Biochemist: The target is the cobalt transporter ApaG from Thermoprotei.

Target sequence: MRRISSLDKIYHFKTEMEINAYHYTAGPIGTRWLEALKNGELKVAKCNKCGTRFLPPKLYCPKCFSEVSELESISGEGYIDTYSVIYYNDSGERMSEPVIIALIRFEGIYGGIIHRVKTDPKKIRIGMRVKPVFRRDKKGSIDDIEYFQPIE

Starting binder: QDIEVDVELEEEDPDGNILFKLRIELDGKEYEAEVVINKKRPGPIAPVFLSKDVSVEVYVDDDGDLEFYIYQ

Modelled complex:
Amino acid sequence: MRRISSLDKIYHFKTEMEINAYHYTAGPIGTRWLEALKNGELKVAKCNKCGTRFLPPKLYCPKCFSEVSELESISGEGYIDTYSVIYYNDSGERMSEPVIIALIRFEGIYGGIIHRVKTDPKKIRIGMRVKPVFRRDKKGSIDDIEYFQPIE
Amino acid sequence: QDIEVDVELEEEDPDGNILFKLRIELDGKEYEAEVVINKKRPGPIAPVFLSKDVSVEVYVDDDGDLEFYIYQ
């Protein structure tokens, strides 16, 4: 058993739930983005002032803070930037198959998508190329992408 | 509520990729996840889903230290 020295202590964190940054809102750009997902399309926001392309879409550019209204399509092929392999469900029971949650990034795109990946946990790696698998019955939500899977 | 987090480094390579195990106790329940991030790149997010209402995110700060945020 090895420990990173800066984390040798056991912490009791009192979590401040001041996560004001992000959720997929129903604003005009968010609505249009979810409508694209409902049609099996993955789009990114594009700032017309500085040219930054980013995910998830927001009203303001994360780099220059200009108002953003433009969406453009991407292939949906991305790569794994970070991931977690989760062995226990909400009830604290060990699952027979682990769940993989990853940050999926796309070339030239600031930010990314956090979503489920279906692949062998022993084969997943940072930089693995992935593509989305859309549900057949789409509802206009992030869950219209059921999971990402390896391209190979 | 009582939340305890134990971190065990499993692997680290020269490029700064690290594999570590999280063991989390929350209200008497124990959870385990394996996390892979790059230590040399501040700000990565590797969500650990614990329940519908609670998650843990892992960040790398500017000093290369791991930070944990618990959302409820």

Structural biologist: All structures and effects on binding here are computed, and none has been measured.

Biochemist: The first design swaps binder isoleucine 45 to threonine, in a loop, and serine 51 to methionine, in strand 4. What do they touch beforehand?

Structural biologist: That is unclear, as the starting binder has no reliable placement. The calculation favors the pair, making this the best design so far. Neither new residue holds a consistent contact, so the gain is unexplained.

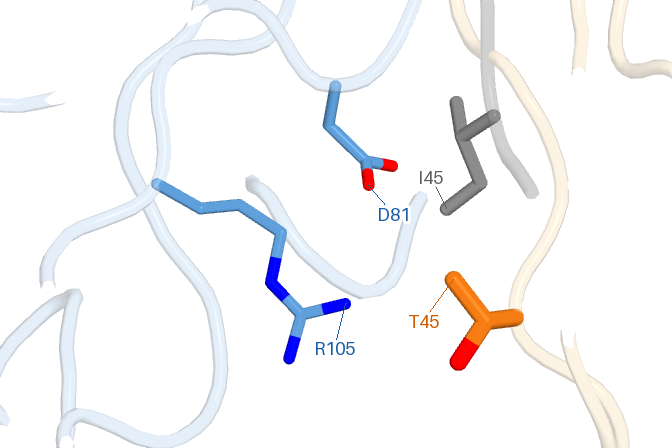
Isoleucine 45 to threonine near target Asp81 and Arg105, old binder overlaid on the new pose, with the old side chain gray, the new orange and target residues blue. These views use one predicted model apiece and draw its polar contacts as dashes; a bond that most other predictions lack is treated as absent in the text.

Biochemist: What about valine 5 to tyrosine with glutamate 32 to threonine?

Structural biologist: Val5, in strand 1, grazes target Arg3 and Ile4. Glu32, in strand 3, forms a backbone hydrogen bond with target Tyr87, lies against Tyr88 and makes a salt bridge to Arg94. This design is disfavored. The binder shifts, Tyr5 has no lasting contact, and Thr32 only brushes target Val85 through Tyr88. Losing the charge pair may contribute.

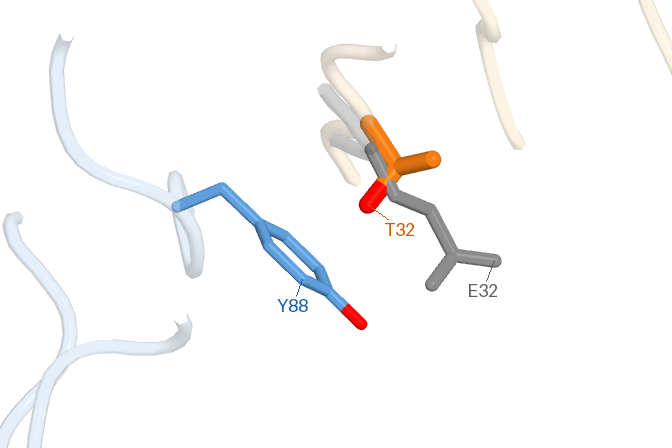
Glutamate 32 to threonine near target Tyr88, old binder overlaid on the new pose.

Biochemist: And glutamate 32 to serine with phenylalanine 49 to glutamate?

Structural biologist: Glu32 has those same partners, while Phe49, in strand 4, has no regular one. The calculation disfavors the pair and cannot place the binder reliably. Serine cannot form the salt bridge, though either swap could be responsible.

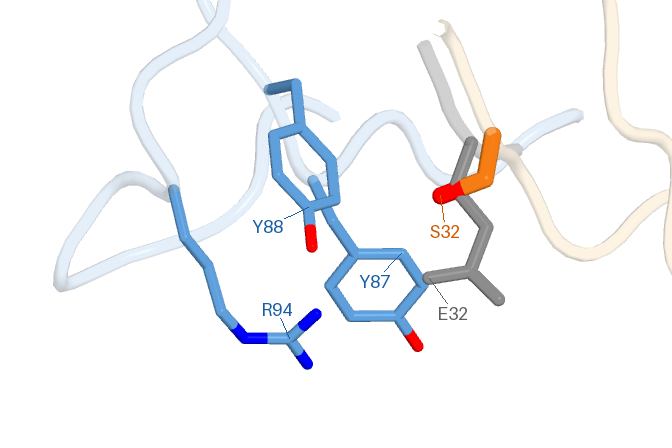
Glutamate 32 to serine, overlaid on the earlier pose near target Tyr87, Tyr88 and Arg94.

Biochemist: Alanine 33 to phenylalanine?

Structural biologist: Ala33, in strand 3, rests against target Ile86. The swap is disfavored, and the pose becomes uncertain. A ring probably needs more room than this spot offers.

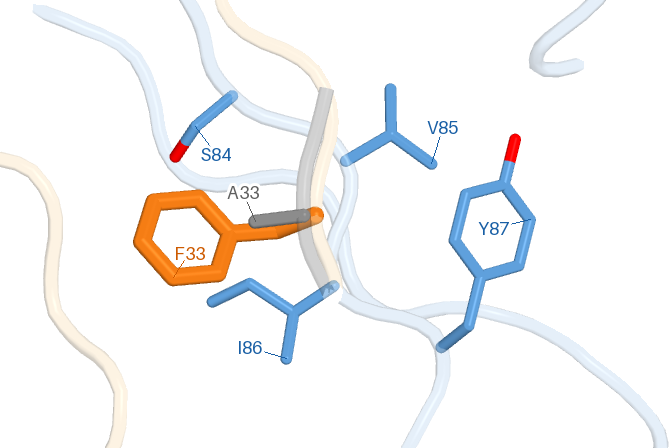
Alanine 33 to phenylalanine, overlaid on the earlier pose near target Ser84 through Tyr87.

Biochemist: How do leucine 9 to lysine and tyrosine 69 to phenylalanine fare?

Structural biologist: These positions, in strands 1 and 6, make no consistent target contact. The pair is favored and joins the best design so far. The binder moves, but both residues remain unengaged, so the contacts offer no reason.

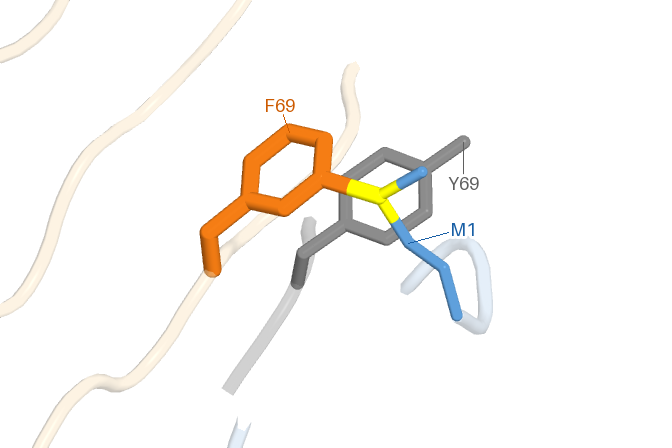
Tyrosine 69 to phenylalanine near target Met1.

Biochemist: Next come glutamate 32 to methionine and leucine 66 to methionine.

Structural biologist: Glu32 still engages target Tyr87, Tyr88 and Arg94, and Leu66, in strand 6, skims target Ile4. The calculation disfavors this design. Met32 keeps only Tyr88, Met66 has no regular partner, and binder Tyr31 leaves target Gly92. Length without charge may be insufficient at 32.

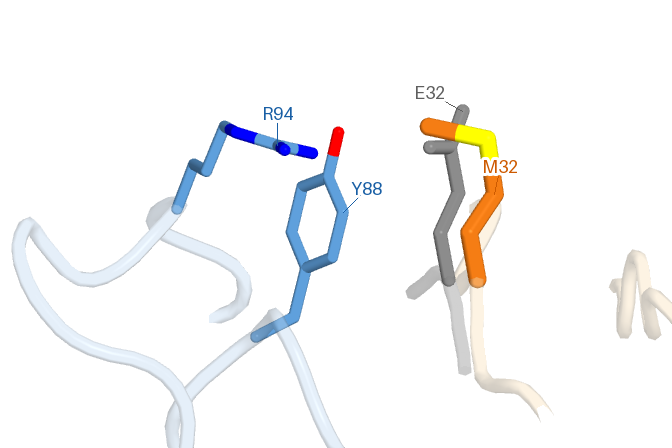
Glutamate 32 to methionine near target Tyr88 and Arg94.

Biochemist: What does glutamate 34 to arginine do?

Structural biologist: Glu34, in strand 3, bonds backbone to backbone with target Val85, and both leans on and hydrogen-bonds to target Tyr87. This swap is strongly disfavored. The pose shifts and only the backbone bond survives, suggesting that the longer, positive side chain fits Tyr87 poorly.

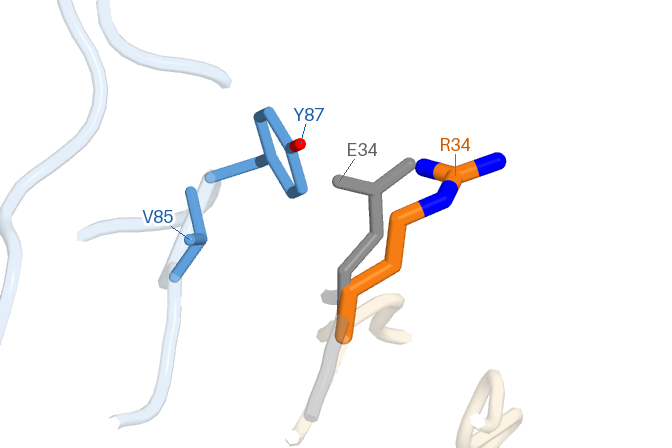
Glutamate 34 to arginine near target Val85 and Tyr87.

Biochemist: And proline 47 to phenylalanine with methionine 51 to leucine?

Structural biologist: Both lie in strand 4, Pro47 against target Thr82 and Met51 just reaching target Asp90. The pair is heavily disfavored, leaving no dependable pose. Phenylalanine may crowd the target strand, or branched leucine may fit less well than flexible methionine.

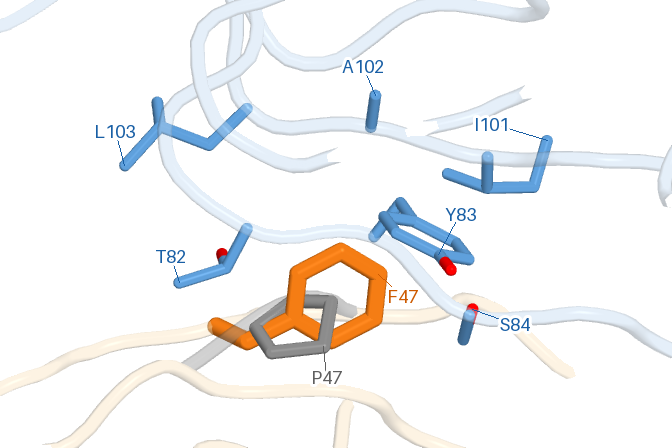
Proline 47 to phenylalanine near target Thr82 through Ser84 and Ile101 through Leu103.

Biochemist: Suppose we swap glutamate 34 to aspartate and leucine 50 to phenylalanine.

Structural biologist: Glu34 holds target Val85 and Tyr87, and Leu50, in strand 4, grazes target Ile86. The calculation disfavors the combination. Asp34 keeps those contacts, and Phe50 brushes target Ile86, Ile101 and Ile114. However, the binder shifts and its Glu32 loses the salt bridge to target Arg94, which may be the cost.

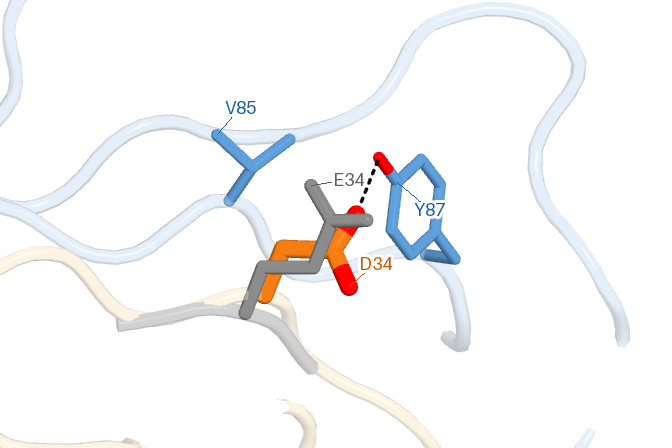
Glutamate 34 to aspartate near target Val85 and Tyr87.

Biochemist: Glutamate 34 to alanine with phenylalanine 69 to tryptophan?

Structural biologist: Glu34 starts with the same contacts, and Phe69 with nothing lasting. This design is disfavored by a wide margin. Ala34 retains only the backbone bond, Trp69 finds no partner, and binder Tyr71 leaves target Met17. A methyl group presumably cannot replace glutamate against Tyr87, though tryptophan may share the blame.

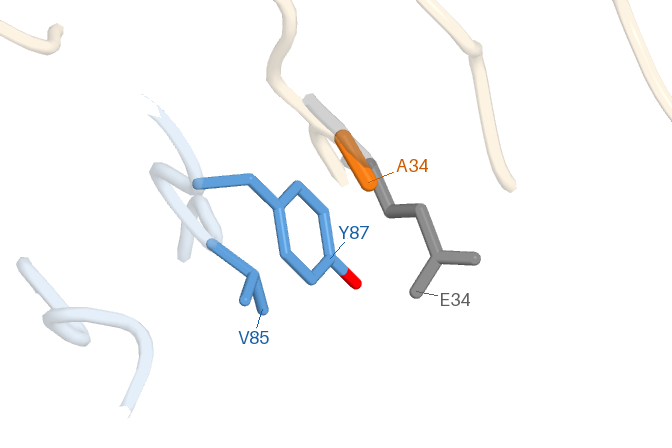
Glutamate 34 to alanine near target Val85 and Tyr87.

Biochemist: What about glutamate 34 to arginine with phenylalanine 69 to tyrosine?

Structural biologist: Again, only Glu34 regularly meets the target, at Val85 and Tyr87. The calculation strongly disfavors the pair and finds no settled pose. Arginine alone already fares badly, making it the likelier cause.

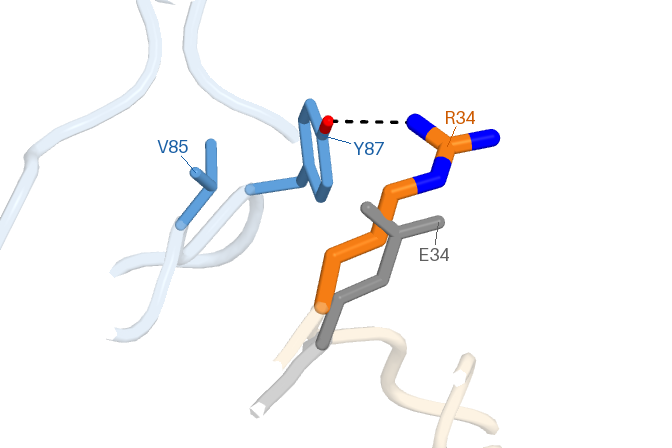
Glutamate 34 to arginine near target Val85 and Tyr87.

Biochemist: Now leucine 19 to glutamate and alanine 46 to isoleucine.

Structural biologist: Leu19, in strand 2, has no stable contact, and Ala46, in strand 4, lightly touches target Thr82 and Leu103. The pair is favored and becomes part of the best design so far. Glu19 stays unengaged, while Ile46 nestles against target Thr82, Tyr83, Ile101 and Ala102. It plausibly fills a largely nonpolar patch, although its effect is not isolated.

The binder also shifts. Its Glu34 now lies against target Val85, its Val35 meets Ser84, and its Asn38 hydrogen-bonds to Asp81. In exchange, binder Glu32 gives up Tyr88 and the backbone bond to Tyr87, and binder Tyr71 leaves Met17.

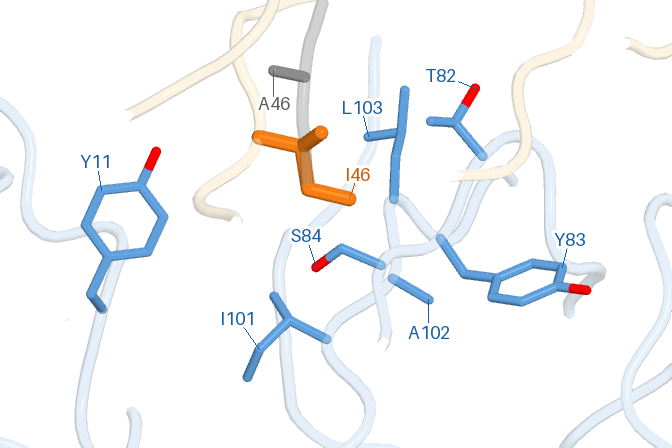
Alanine 46 to isoleucine near target Tyr11, Thr82 through Ser84 and Ile101 through Leu103.

Biochemist: Lysine 39 to leucine?

Structural biologist: Lys39 sits in a loop without a regular target partner. The calculation favors the swap, so the best design so far takes it on. Leu39 has no partner either, but the pose moves: binder Arg41 hydrogen-bonds to the backbone of target Asp81, while binder Asn38 releases Asp81 and Ile126. The benefit may come indirectly, through the loop's position.

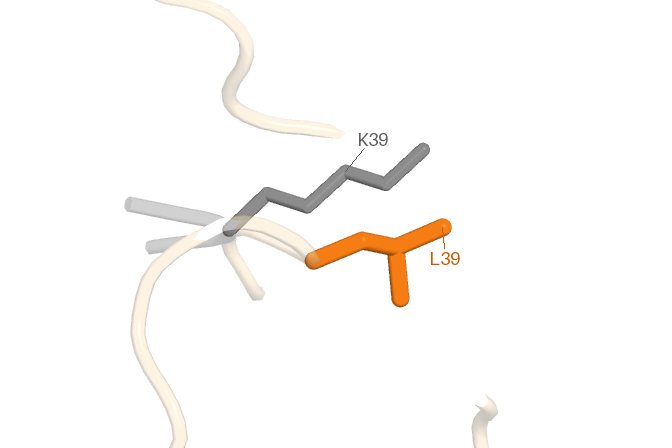
Lysine 39 to leucine, old binder overlaid on the new pose, with no target residue close enough to draw.

Biochemist: And isoleucine 3 to valine with threonine 45 to tyrosine?

Structural biologist: Ile3, in strand 1, has no persistent contact, and Thr45 skims target Lys9 and Ile114. This design is sharply disfavored and cannot be placed with confidence. Tyrosine may be too bulky there, but valine could also matter.

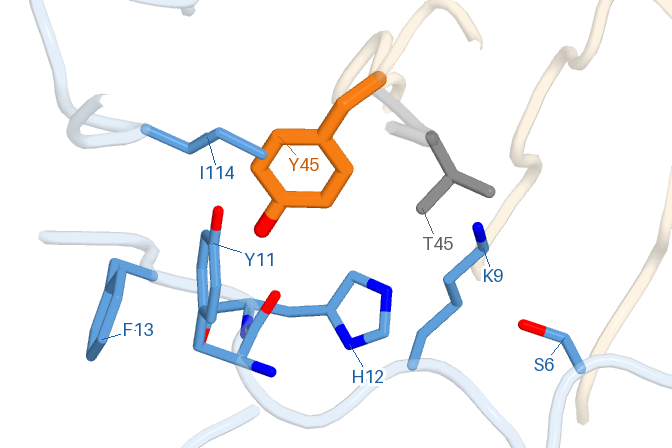
Threonine 45 to tyrosine, overlaid on the earlier pose near target Ser6, Lys9, Tyr11, His12, Phe13 and Ile114.

Biochemist: What happens with methionine 51 to serine, its original residue?

Structural biologist: Met51 now lies against target Gly92. The calculation strongly disfavors the reversal, and the pose becomes unreliable. This isolates methionine's value in the current design, probably because its long, nonpolar side chain covers a target loop that serine cannot.

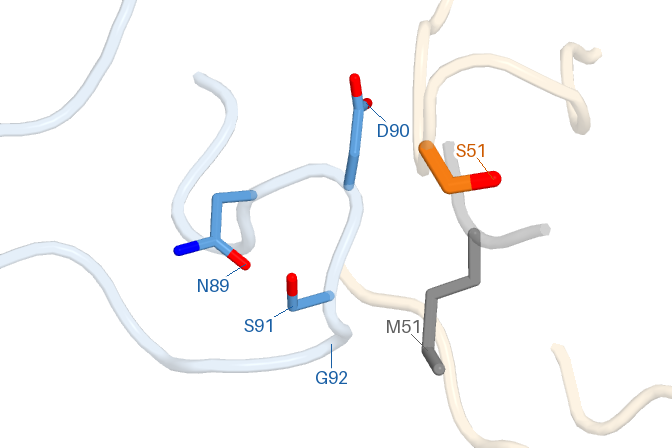
Methionine 51 to serine near target Asn89 through Gly92.

Biochemist: Phenylalanine 49 to proline?

Structural biologist: Phe49 just grazes target Ile86. The swap is heavily disfavored, with no trustworthy pose. Proline lacks a backbone NH and may disrupt strand 4, or the binder may need the hydrophobic ring, which the earlier glutamate swap also removes.

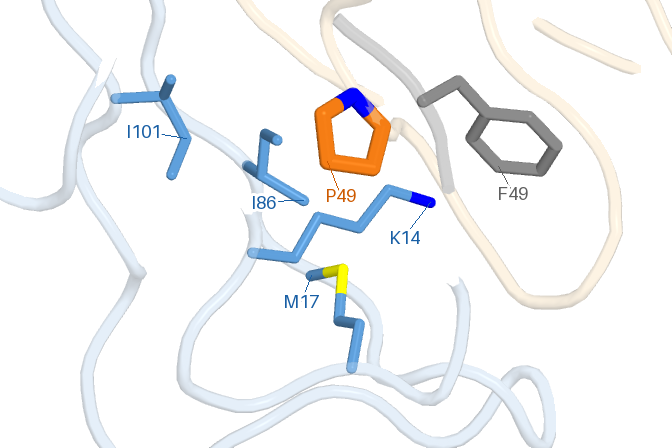
Phenylalanine 49 to proline, overlaid on the earlier pose near target Lys14, Met17, Ile86 and Ile101.

Biochemist: How about glutamate 32 to aspartate?

Structural biologist: Glu32 now rests on target Tyr87 and pairs with Arg94. The calculation disfavors this by a large margin. Asp32 keeps the salt bridge and hydrogen-bonds to target Tyr88, but loses Tyr87. The binder shifts, bringing its Arg41 near the like charge of target Arg105. Reach seems to matter as well as charge.

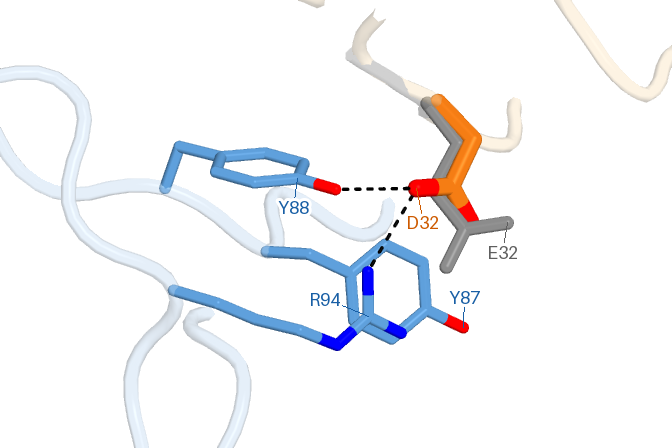
Glutamate 32 to aspartate near target Tyr87, Tyr88 and Arg94, old binder overlaid on the new pose.

Biochemist: And glutamate 34 to arginine with valine 35 to alanine?

Structural biologist: Glu34 lies against and hydrogen-bonds to target Val85 and Tyr87, while neighboring Val35 meets target Ser84. The pair is disfavored. In a shifted pose, Ala35 keeps Ser84, and Arg34 keeps its hydrogen bonds and adds another to the backbone of target Pro121. But it no longer lies against Tyr87, a loss the extra bond may not repay.

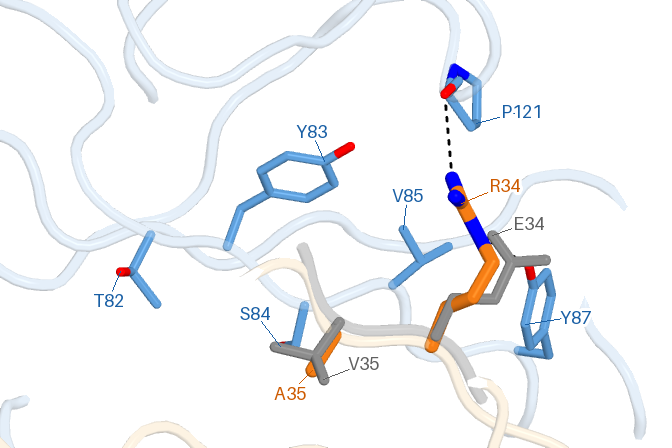
Glutamate 34 to arginine and valine 35 to alanine near target Thr82 through Val85, Tyr87 and Pro121.

Biochemist: Which design is best overall?

Structural biologist: The one carrying Lys9, Glu19, Leu39, Thr45, Ile46, Met51 and Phe69. The calculation favors it far above the start and predicts its interface confidently.

Final binder: QDIEVDVEKEEEDPDGNIEFKLRIELDGKEYEAEVVINLKRPGPTIPVFLMKDVSVEVYVDDDGDLEFFIYQ

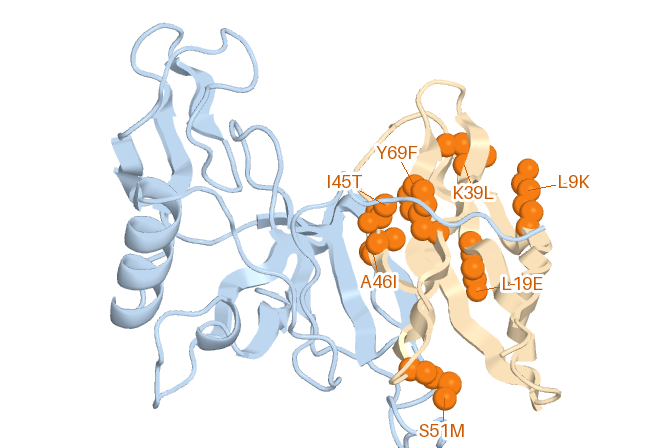
The final complex, with the target pale blue, the binder pale orange and side chains that differ from the start as orange spheres.

Biochemist: So what does this target want from a binder?

Structural biologist: The predictions favor a strand paired with the target's own, with backbone bonds from binder Glu34 to Val85 and binder Val36 to Tyr83. They favor glutamate at both 32 and 34, long enough to lie against target Tyr87 and acidic enough, at 32, to pair with Arg94. Binder Arg41 supplies another salt bridge, to target Asp81.

Nonpolar side chains carry much of the rest: binder Ile46 and Pro47 around target Ile101, Leu50 on Ile86, and Tyr31 and Met51 at Gly92, beside the backbone bond from binder Lys52 to Asp90.

The predictions argue against a bulky ring at 33, arginine at 34, aspartate at 32, proline at 49 and serine at 51. Rings at 45 and 47 also look risky, though each appears only alongside another swap.